# Designing a nanobody against the Mu-like prophage protein Com

The target is the Mu-like prophage protein Com from Bacillales.

Target sequence: MIKEANITRVKCPACGYRLFDKGDQACGPVQMKCGRCKQVWEVELATDKFKQVSGKTKARRKGDSASP

Starting nanobody, numbered sequentially along the chain: EVQLVESGGGVVQPGGSLRLSCAASGFIDEDDTEHWVRQAPGKGPEWVSSIMYSKDIRLYADSVKGRFTISRDNSKNTLYLQMNSLRPEDTALYYCARTGDYGDYDDDYYVYFDYSSQGTLVTVSS

Co-folded model of the target and the binder:
């Protein structure tokens, strides 16, 4: 029976909300949206470096942010 | 309470394929991360792959990337690991496990599994 492995929690660098849990040998970039603050991140899992994706063009694209 | 029931292990030749299944009985939180972990004889547990269903995130250890595919069928509450191009070093007991929400009070160097299966043996041998 397995109780644990080298699994760590990745949290949103802006608000601390849980993004996902990963193994320590995970690699490659992953993009995801934070469920709390809605910012989109790209994280390089091998280095734990974050790059904010959603704020690169401006706070949001006006009229283009899924306006109903 | 959740019980995890594995199936699909066995003996295959190098280069072969197997698909492991892990059926959960009971409630699975949509924010939980599900994992495949393996343990070869005489070694500690090794993380293999994870899926966070609600975010469509699939992660793989470098040693299995491109060969293994994690997936989930929510209507059957079942986690899968498709293993292709198997090699002798993939021989291990394979476990499915889940990590849940622990809140922010853990120091969280490592997280613990809420539930884990008993394991299924995969043997890759010529």
């Amino acid at each position: 029976m397995i109780k644990e492995a080298n699994i760590t929690r990745v949290k949103c660098p802006a608000c601390g909300y849980r993004l996902f849990d990963k193994g320590d040998q995970a690699c490659g970039p992953v993009q995801m949206k934070c469920g709390r603050c809605k910012q989109v991140w790209e994280v390089e899992l091998a280095t734990d470096k974050f790059k904010q994706v959603s704020g690169k063009t401006k706070a949001r694209r006006k009229g283009d942010s899924a306006s109903p | 309470e959740v019980q995890l029931v594995e199936s699909g292990g066995g003996v295959v030749q190098p280069g072969g394929s197997l698909r492991l299944s892990c059926a959960a009985s009971g409630f699975i939180d949509e924010d939980d991360t599900e994992h495949w972990v393996r343990q070869a004889p005489g070694k500690g547990p090794e993380w293999v792959s994870s899926i966070m269903y609600s975010k469509d995130i699939r992660l793989y250890a470098d040693s299995v990337k491109g060969r293994f595919t994690i997936s989930r069928d929510n209507s059957k509450n079942t986690l899968y690991l498709q293993m292709n191009s198997l090699r002798p070093e993939d021989t291990a007991l394979y476990y499915c496990a889940r990590t849940g929400d622990y809140g922010d009070y853990d120091d969280d160097y490592y997280v613990y599994f809420d539930y884990s299966s008993q394991g299924t043996l995969v043997t890759v041998s010529s």

All structures and binding effects here are computed predictions, not measurements.

## Trial 1: Ile57Arg/Phe113His

Hydrophobic residues in the nanobody's second and third binding loops, CDR2 and CDR3, become polar. The starting design, our current lead, cannot be placed reliably on the target, so its contacts are unknown. Bearing these substitutions, the binder is predicted to bind less strongly. Its placement is also uncertain, leaving the loss unexplained.

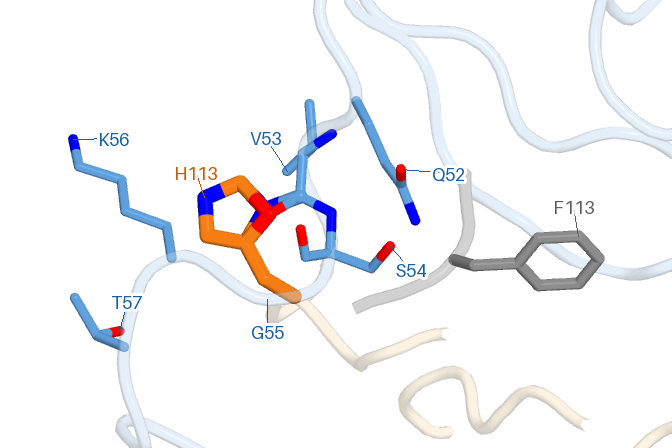
Phe113His near target residues Gln52 to Thr57, with the old binder laid onto the new pose, the old side chain gray, the new one orange and the target blue. In every panel, a dashed line is a polar contact in that particular model; the description keeps to bonds found in a majority of the models.

## Trial 2: Asp31Trp/Asp101Gln

CDR1 and CDR3 each give up a negative charge. So here's the prediction for this variant: it binds about the same. Trp31 rests against target Tyr17 and Arg18, and Gln101 also meets that arginine, but the contacts bring no clear gain and neither substitution is kept.

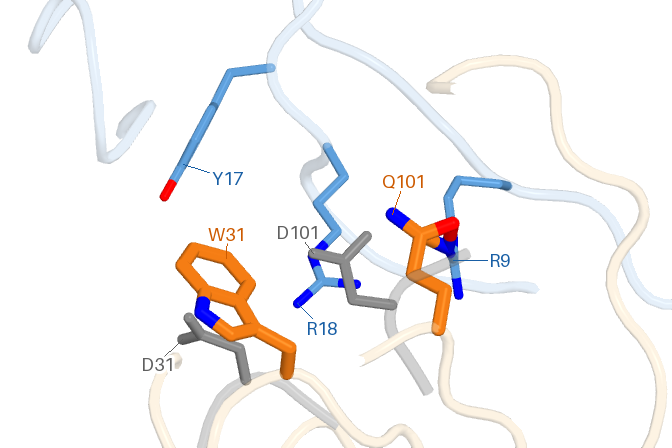
Asp31Trp/Asp101Gln with target Arg9, Tyr17 and Arg18.

## Trial 3: Asp32Gln/Ile57Phe/Asp108Trp

CDR1 loses an acid, while CDR2 and CDR3 each acquire an aromatic side chain. Against the target, the variant is expected to perform on par with the current lead. Phe57 finds a hydrophobic patch of target Phe20, Val30 and Met32, Trp108 touches target Thr8, and Gln32 has no consistent partner. The starting design stays.

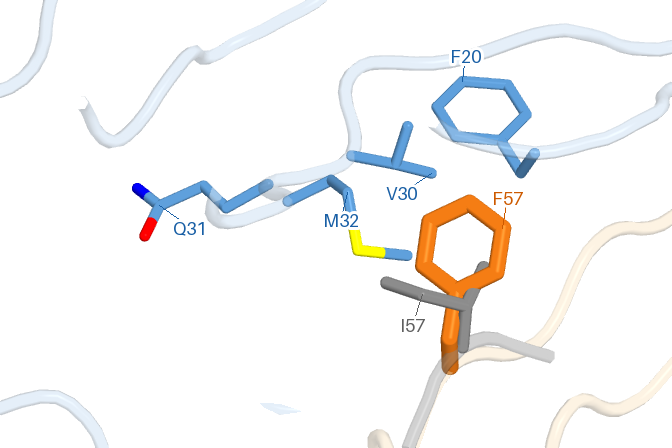
Ile57Phe with target Phe20, Val30, Gln31 and Met32.

## Trial 4: Met52Val/Phe113Leu

Two hydrophobic side chains shrink, in CDR2 and CDR3. Next to the current lead, the variant is predicted to bind about equally well. Val52 meets target Phe20 and Leu113 meets target Ile7. These are sensible nonpolar pairings, but they are not carried forward.

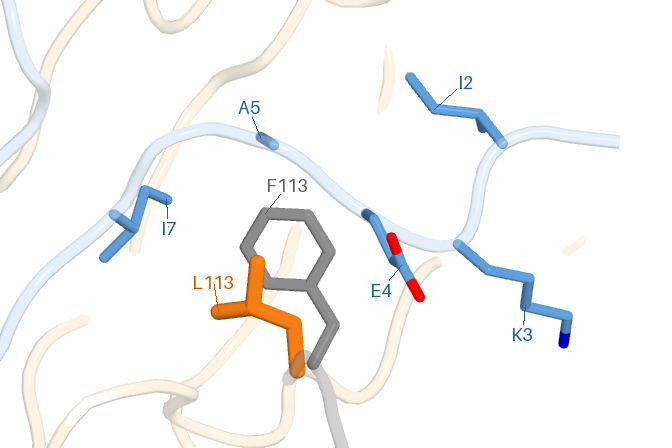
Phe113Leu with target Ile2 to Ala5 and Ile7.

## Trial 5: Asp32Glu/Gly100Tyr

A CDR1 acid lengthens, and a CDR3 glycine becomes tyrosine. As a variant of the current lead, this is a weaker predicted binder. No dependable pose emerges, so crowding of the loop by tyrosine is only a guess.

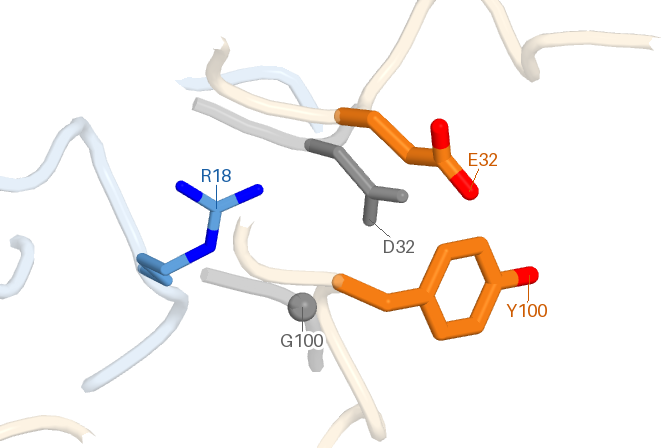
Gly100Tyr and Asp32Glu with target Arg18.

## Trial 6: Tyr110Val/Phe113Gly

CDR3 loses two aromatic rings. With these substitutions, the binder's computed strength is roughly unchanged. There is still no reliable placement to interpret, and the current lead stands.

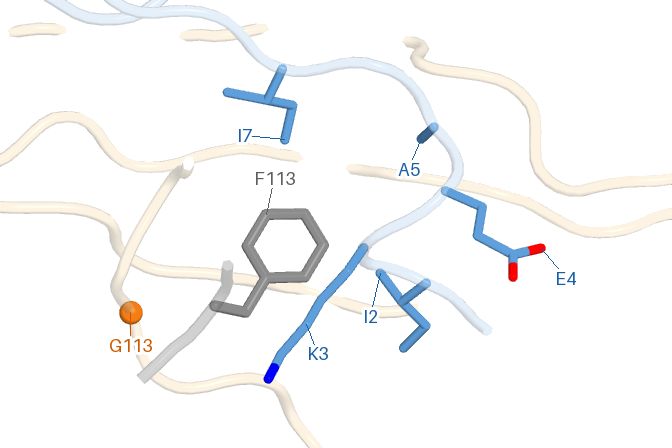
Phe113Gly with target Ile2 to Ala5 and Ile7.

## Trial 7: His35Thr/Tyr110Leu/Val111Trp

The histidine at the end of CDR1 becomes threonine, and aromatic bulk moves one position along CDR3. Here's the deal with this variant: it is expected to bind worse. Its pose is too uncertain to say why.

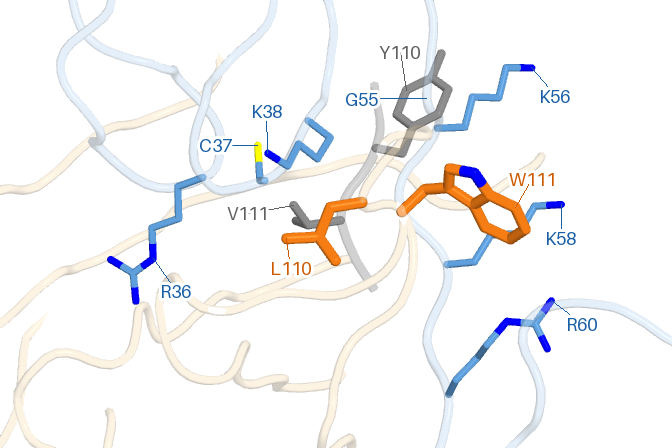
Val111Trp and Tyr110Leu near target Arg36, Lys38, Lys56, Lys58 and Arg60, with the old binder laid onto the new pose.

## Trial 8: Thr99Arg/Asp101Tyr/Phe113Tyr

CDR3 becomes bulkier and less negative. Against the target, the variant's predicted performance falls below the current lead's. No trustworthy contacts are available to explain the drop.

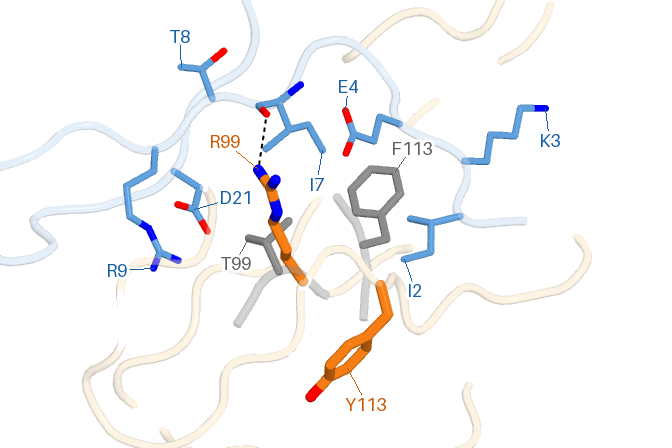
Phe113Tyr and Thr99Arg with target Ile2 to Glu4, Ile7 to Arg9 and Asp21.

## Trial 9: Asp32Trp/His35Lys

The CDR1 region takes on a large ring and a positive charge. Compared with the current lead, the variant is modelled to bind worse. Its position on the target is unresolved, as is the cause.

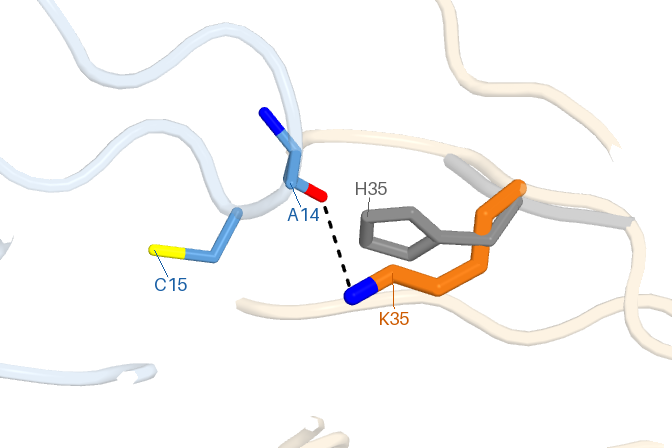
His35Lys near target Ala14 and Cys15, with the old binder laid onto the new pose.

## Trial 10: Ser50Arg/Val111Asp

A positive charge enters at the start of CDR2 and a negative one in CDR3. The resulting variant is a weaker predicted binder. It has no convincing pose either, and the starting design remains the current lead.

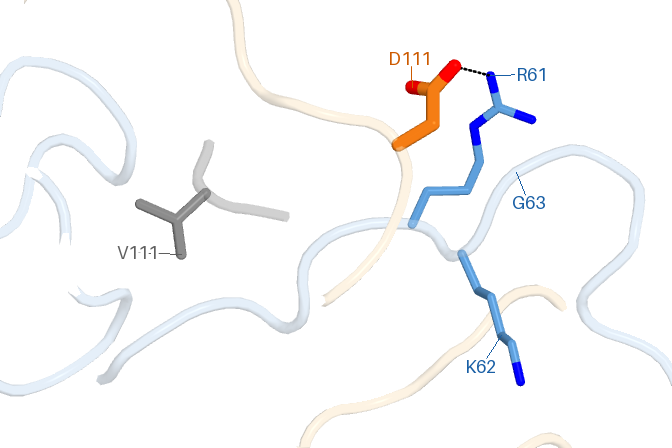
Val111Asp near target Arg61, Lys62 and Gly63, with the old binder laid onto the new pose.

## Trial 11: Thr33Gln/Ile57Leu/Tyr110Arg

CDR1 gets a longer polar side chain, CDR2 a differently branched hydrophobic one, and CDR3 a positive charge. Bearing these substitutions, the binder is predicted to bind far more strongly, and it becomes the current lead.

Gln33 lies against target Asp21 and hydrogen-bonds to its backbone. Leu57 covers Phe20 and Val30 on the target's strands. Arg110 forms a salt bridge with target Glu4 and a hydrogen bond with target Asn6. Complementary contacts from all three loops may settle the binder into one orientation, though no substitution can be credited alone.

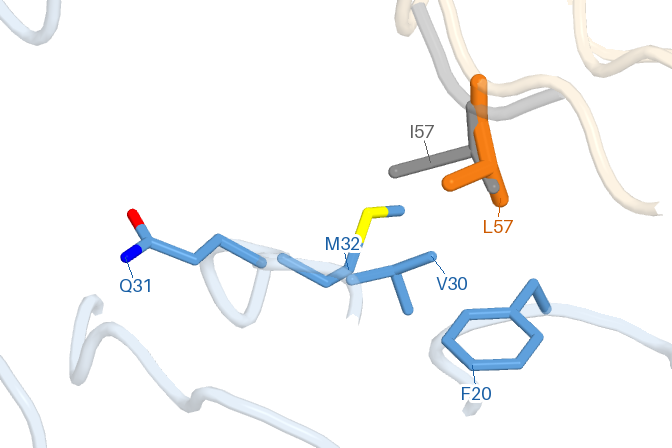
Ile57Leu with target Phe20, Val30, Gln31 and Met32.

## Trial 12: Val111Asp/Phe113Trp

In the current lead, Val111 touches target Ile7, Thr8, Arg9 and Asp21. Phe113 lies along target Ile2 to Ala5 and Ile7, pairing its backbone with target Lys3. So here's the prediction for the variant: it binds about the same, and is set aside.

Asp111 makes no lasting contact, Trp113 retains only target Ile7, and binder Ser116 lets go of target Ile2. New contacts may compensate, as Leu57 reaches target Met32 and binder Tyr115 meets target Lys3.

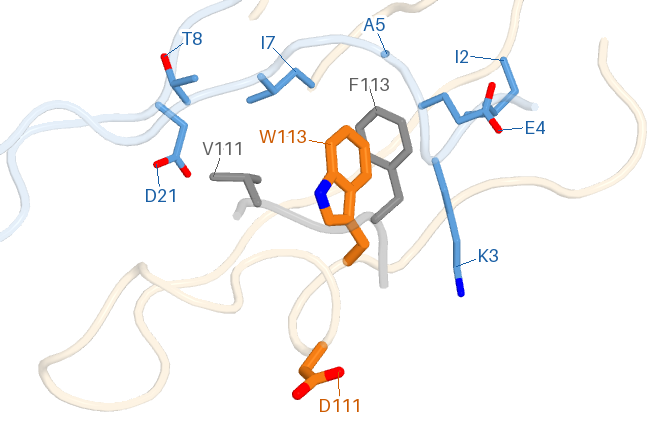
Phe113Trp and Val111Asp with target Ile2 to Ala5, Ile7, Thr8 and Asp21.

## Trial 13: His35Gly/Phe113Leu

His35 and Phe113 both touch target Ile7, and both shrink here. Against the target, the variant is expected to perform on par with the current lead, which stays.

Gly35 loses that contact, while Leu113 holds target Ala5 and Ile7. Binder Pro45 and Tyr95 leave target Ile2, and binder Thr99 loses its hydrogen bond to target Asp21. Tyr115 gains target Lys3, but the contacts do not fully explain the tolerance.

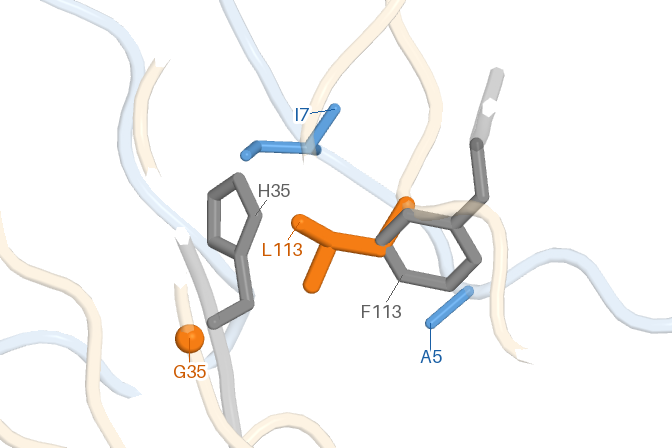
Phe113Leu and His35Gly near target Ala5 and Ile7, with the old binder laid onto the new pose.

## Trial 14: Asp101Gly/Tyr112Arg

In CDR3, Asp101 only grazes target Arg18, while Tyr112 leans on target Glu4. Next to the current lead, the variant is predicted to bind better, and both substitutions are kept.

Gly101 still just brushes target Arg18, and Arg112 skims target Lys3 and Glu4, so direct contacts explain little. Glycine may relax the loop, or the acidic CDR3 may benefit from carrying less net negative charge.

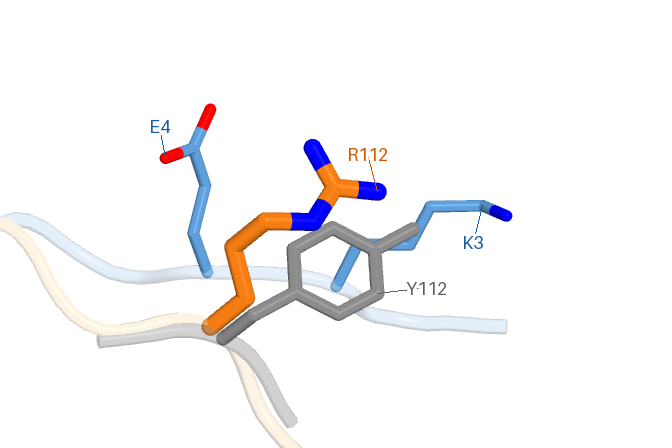
Tyr112Arg with target Lys3 and Glu4.

## Trial 15: Lys55Arg/Gly100Ser

Lys55 in CDR2 rests on target Met32, and the backbone of Gly100 hydrogen-bonds to target Arg9. As a variant of the current lead, this is a stronger predicted binder, and it takes over.

Arg55 and Ser100 preserve those contacts. Elsewhere in the binder, the backbones of Gly101 and Gly103 gain hydrogen bonds to target Arg9, and Tyr105 gains one to target Lys11, although Met52 leaves target Phe20. Serine may favor a better-fitting CDR3 shape, but its effect cannot be separated from that of Arg55.

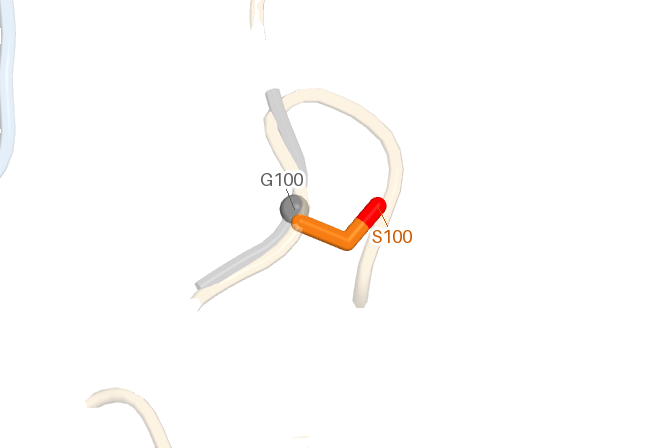
Gly100Ser, with no target residue close enough to draw.

## Trial 16: Glu34Met/Tyr102Ser/Val111Leu

Glu34 and Tyr102 have no regular target partners. Val111 pairs its backbone with target Ile7 and nestles against target Ile7, Arg9 and Asp21. Carrying these substitutions, the binder is expected to bind less strongly, so they are dropped.

Met34 and Ser102 remain unengaged. Leu111 touches target Ile7, Thr8 and Arg9 but lacks the backbone pairing, and the hydrogen bonds from binder Gly101, Gly103 and Tyr105 vanish. A shifted CDR3 probably costs more than is recovered by new packing against target Ile2, Phe20 and Met32.

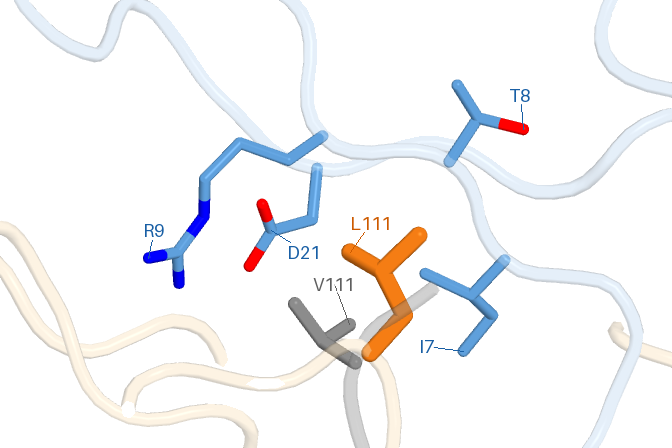
Val111Leu with target Ile7, Thr8, Arg9 and Asp21.

## Trial 17: Leu59Arg/Phe113Tyr

Leu59, at the edge of CDR2, lies against target Lys22, while Phe113 still lines the target's N-terminal stretch. Here's the deal with this variant: its predicted binding is far worse.

Arg59 reaches target Phe20, Leu45 and the backbone of Asp21. Tyr113 keeps target Ile2, Ala5 and Ile7 but loses Glu4 and Lys3, including the backbone bond. Binder Gln33, His35 and Lys65 also lose contacts with target Arg18, Ile7 and Cys27, respectively. Placing a charge and a hydroxyl among nonpolar residues may disrupt the fit, and either could be responsible.

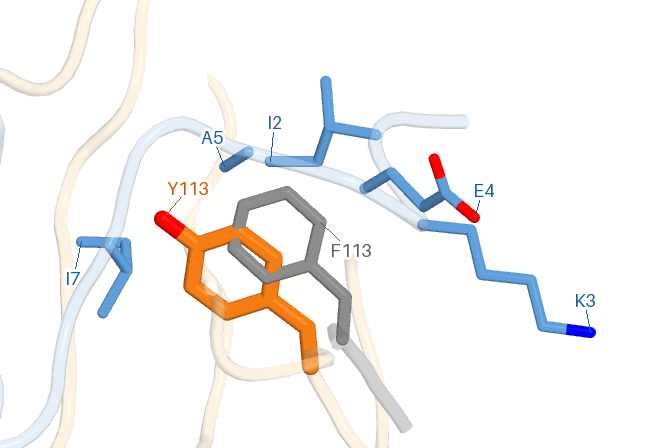
Phe113Tyr with target Ile2 to Ala5 and Ile7.

## The final design

The best design comes from trial 15 and carries Thr33Gln/Lys55Arg/Ile57Leu/Gly100Ser/Asp101Gly/Tyr110Arg/Tyr112Arg. It is predicted to bind far better than the start, with moderate confidence in the modelled interface.

Final sequence: EVQLVESGGGVVQPGGSLRLSCAASGFIDEDDQEHWVRQAPGKGPEWVSSIMYSRDLRLYADSVKGRFTISRDNSKNTLYLQMNSLRPEDTALYYCARTSGYGDYDDDYRVRFDYSSQGTLVTVSS

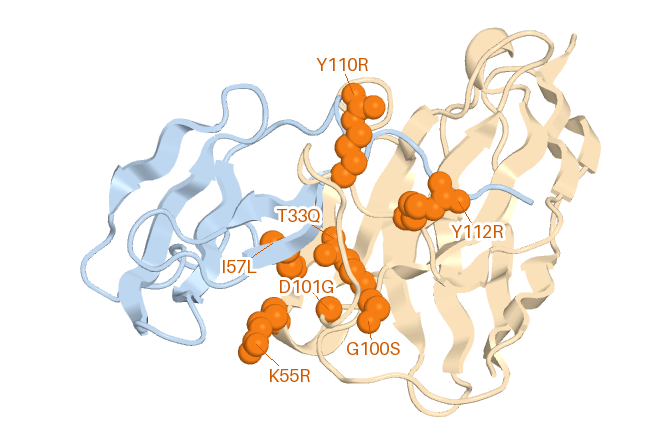
The final complex, with the target pale blue, the binder pale orange and side chains that differ from the start as orange spheres.

## What this target wants

The predictions favor a CDR3 that engages the target through its backbone. Binder Tyr109, Val111 and Phe113 pair with target Arg9, Ile7 and Lys3, respectively, while small residues at 100, 101 and 103 offer backbone hydrogen bonds to target Arg9.

Among side chains, they favor leucine at binder 57 against target Phe20 and Val30, leucine at 59 against target Lys22, and a long side chain at 55 over target Met32. Hydrogen-bonding groups complete the fit: binder Gln33 reaches target Arg18 and Asp21, Tyr105 reaches target Lys11, and Arg110 reaches target Asn6.

The predictions disfavor combining Arg59 with Tyr113, as well as combinations that strip CDR3's hydrogen bonds to target Arg9 and Lys11. Binder position 113 tolerates leucine or tryptophan in the combinations tried, but no variant that introduces an aromatic residue improves predicted binding.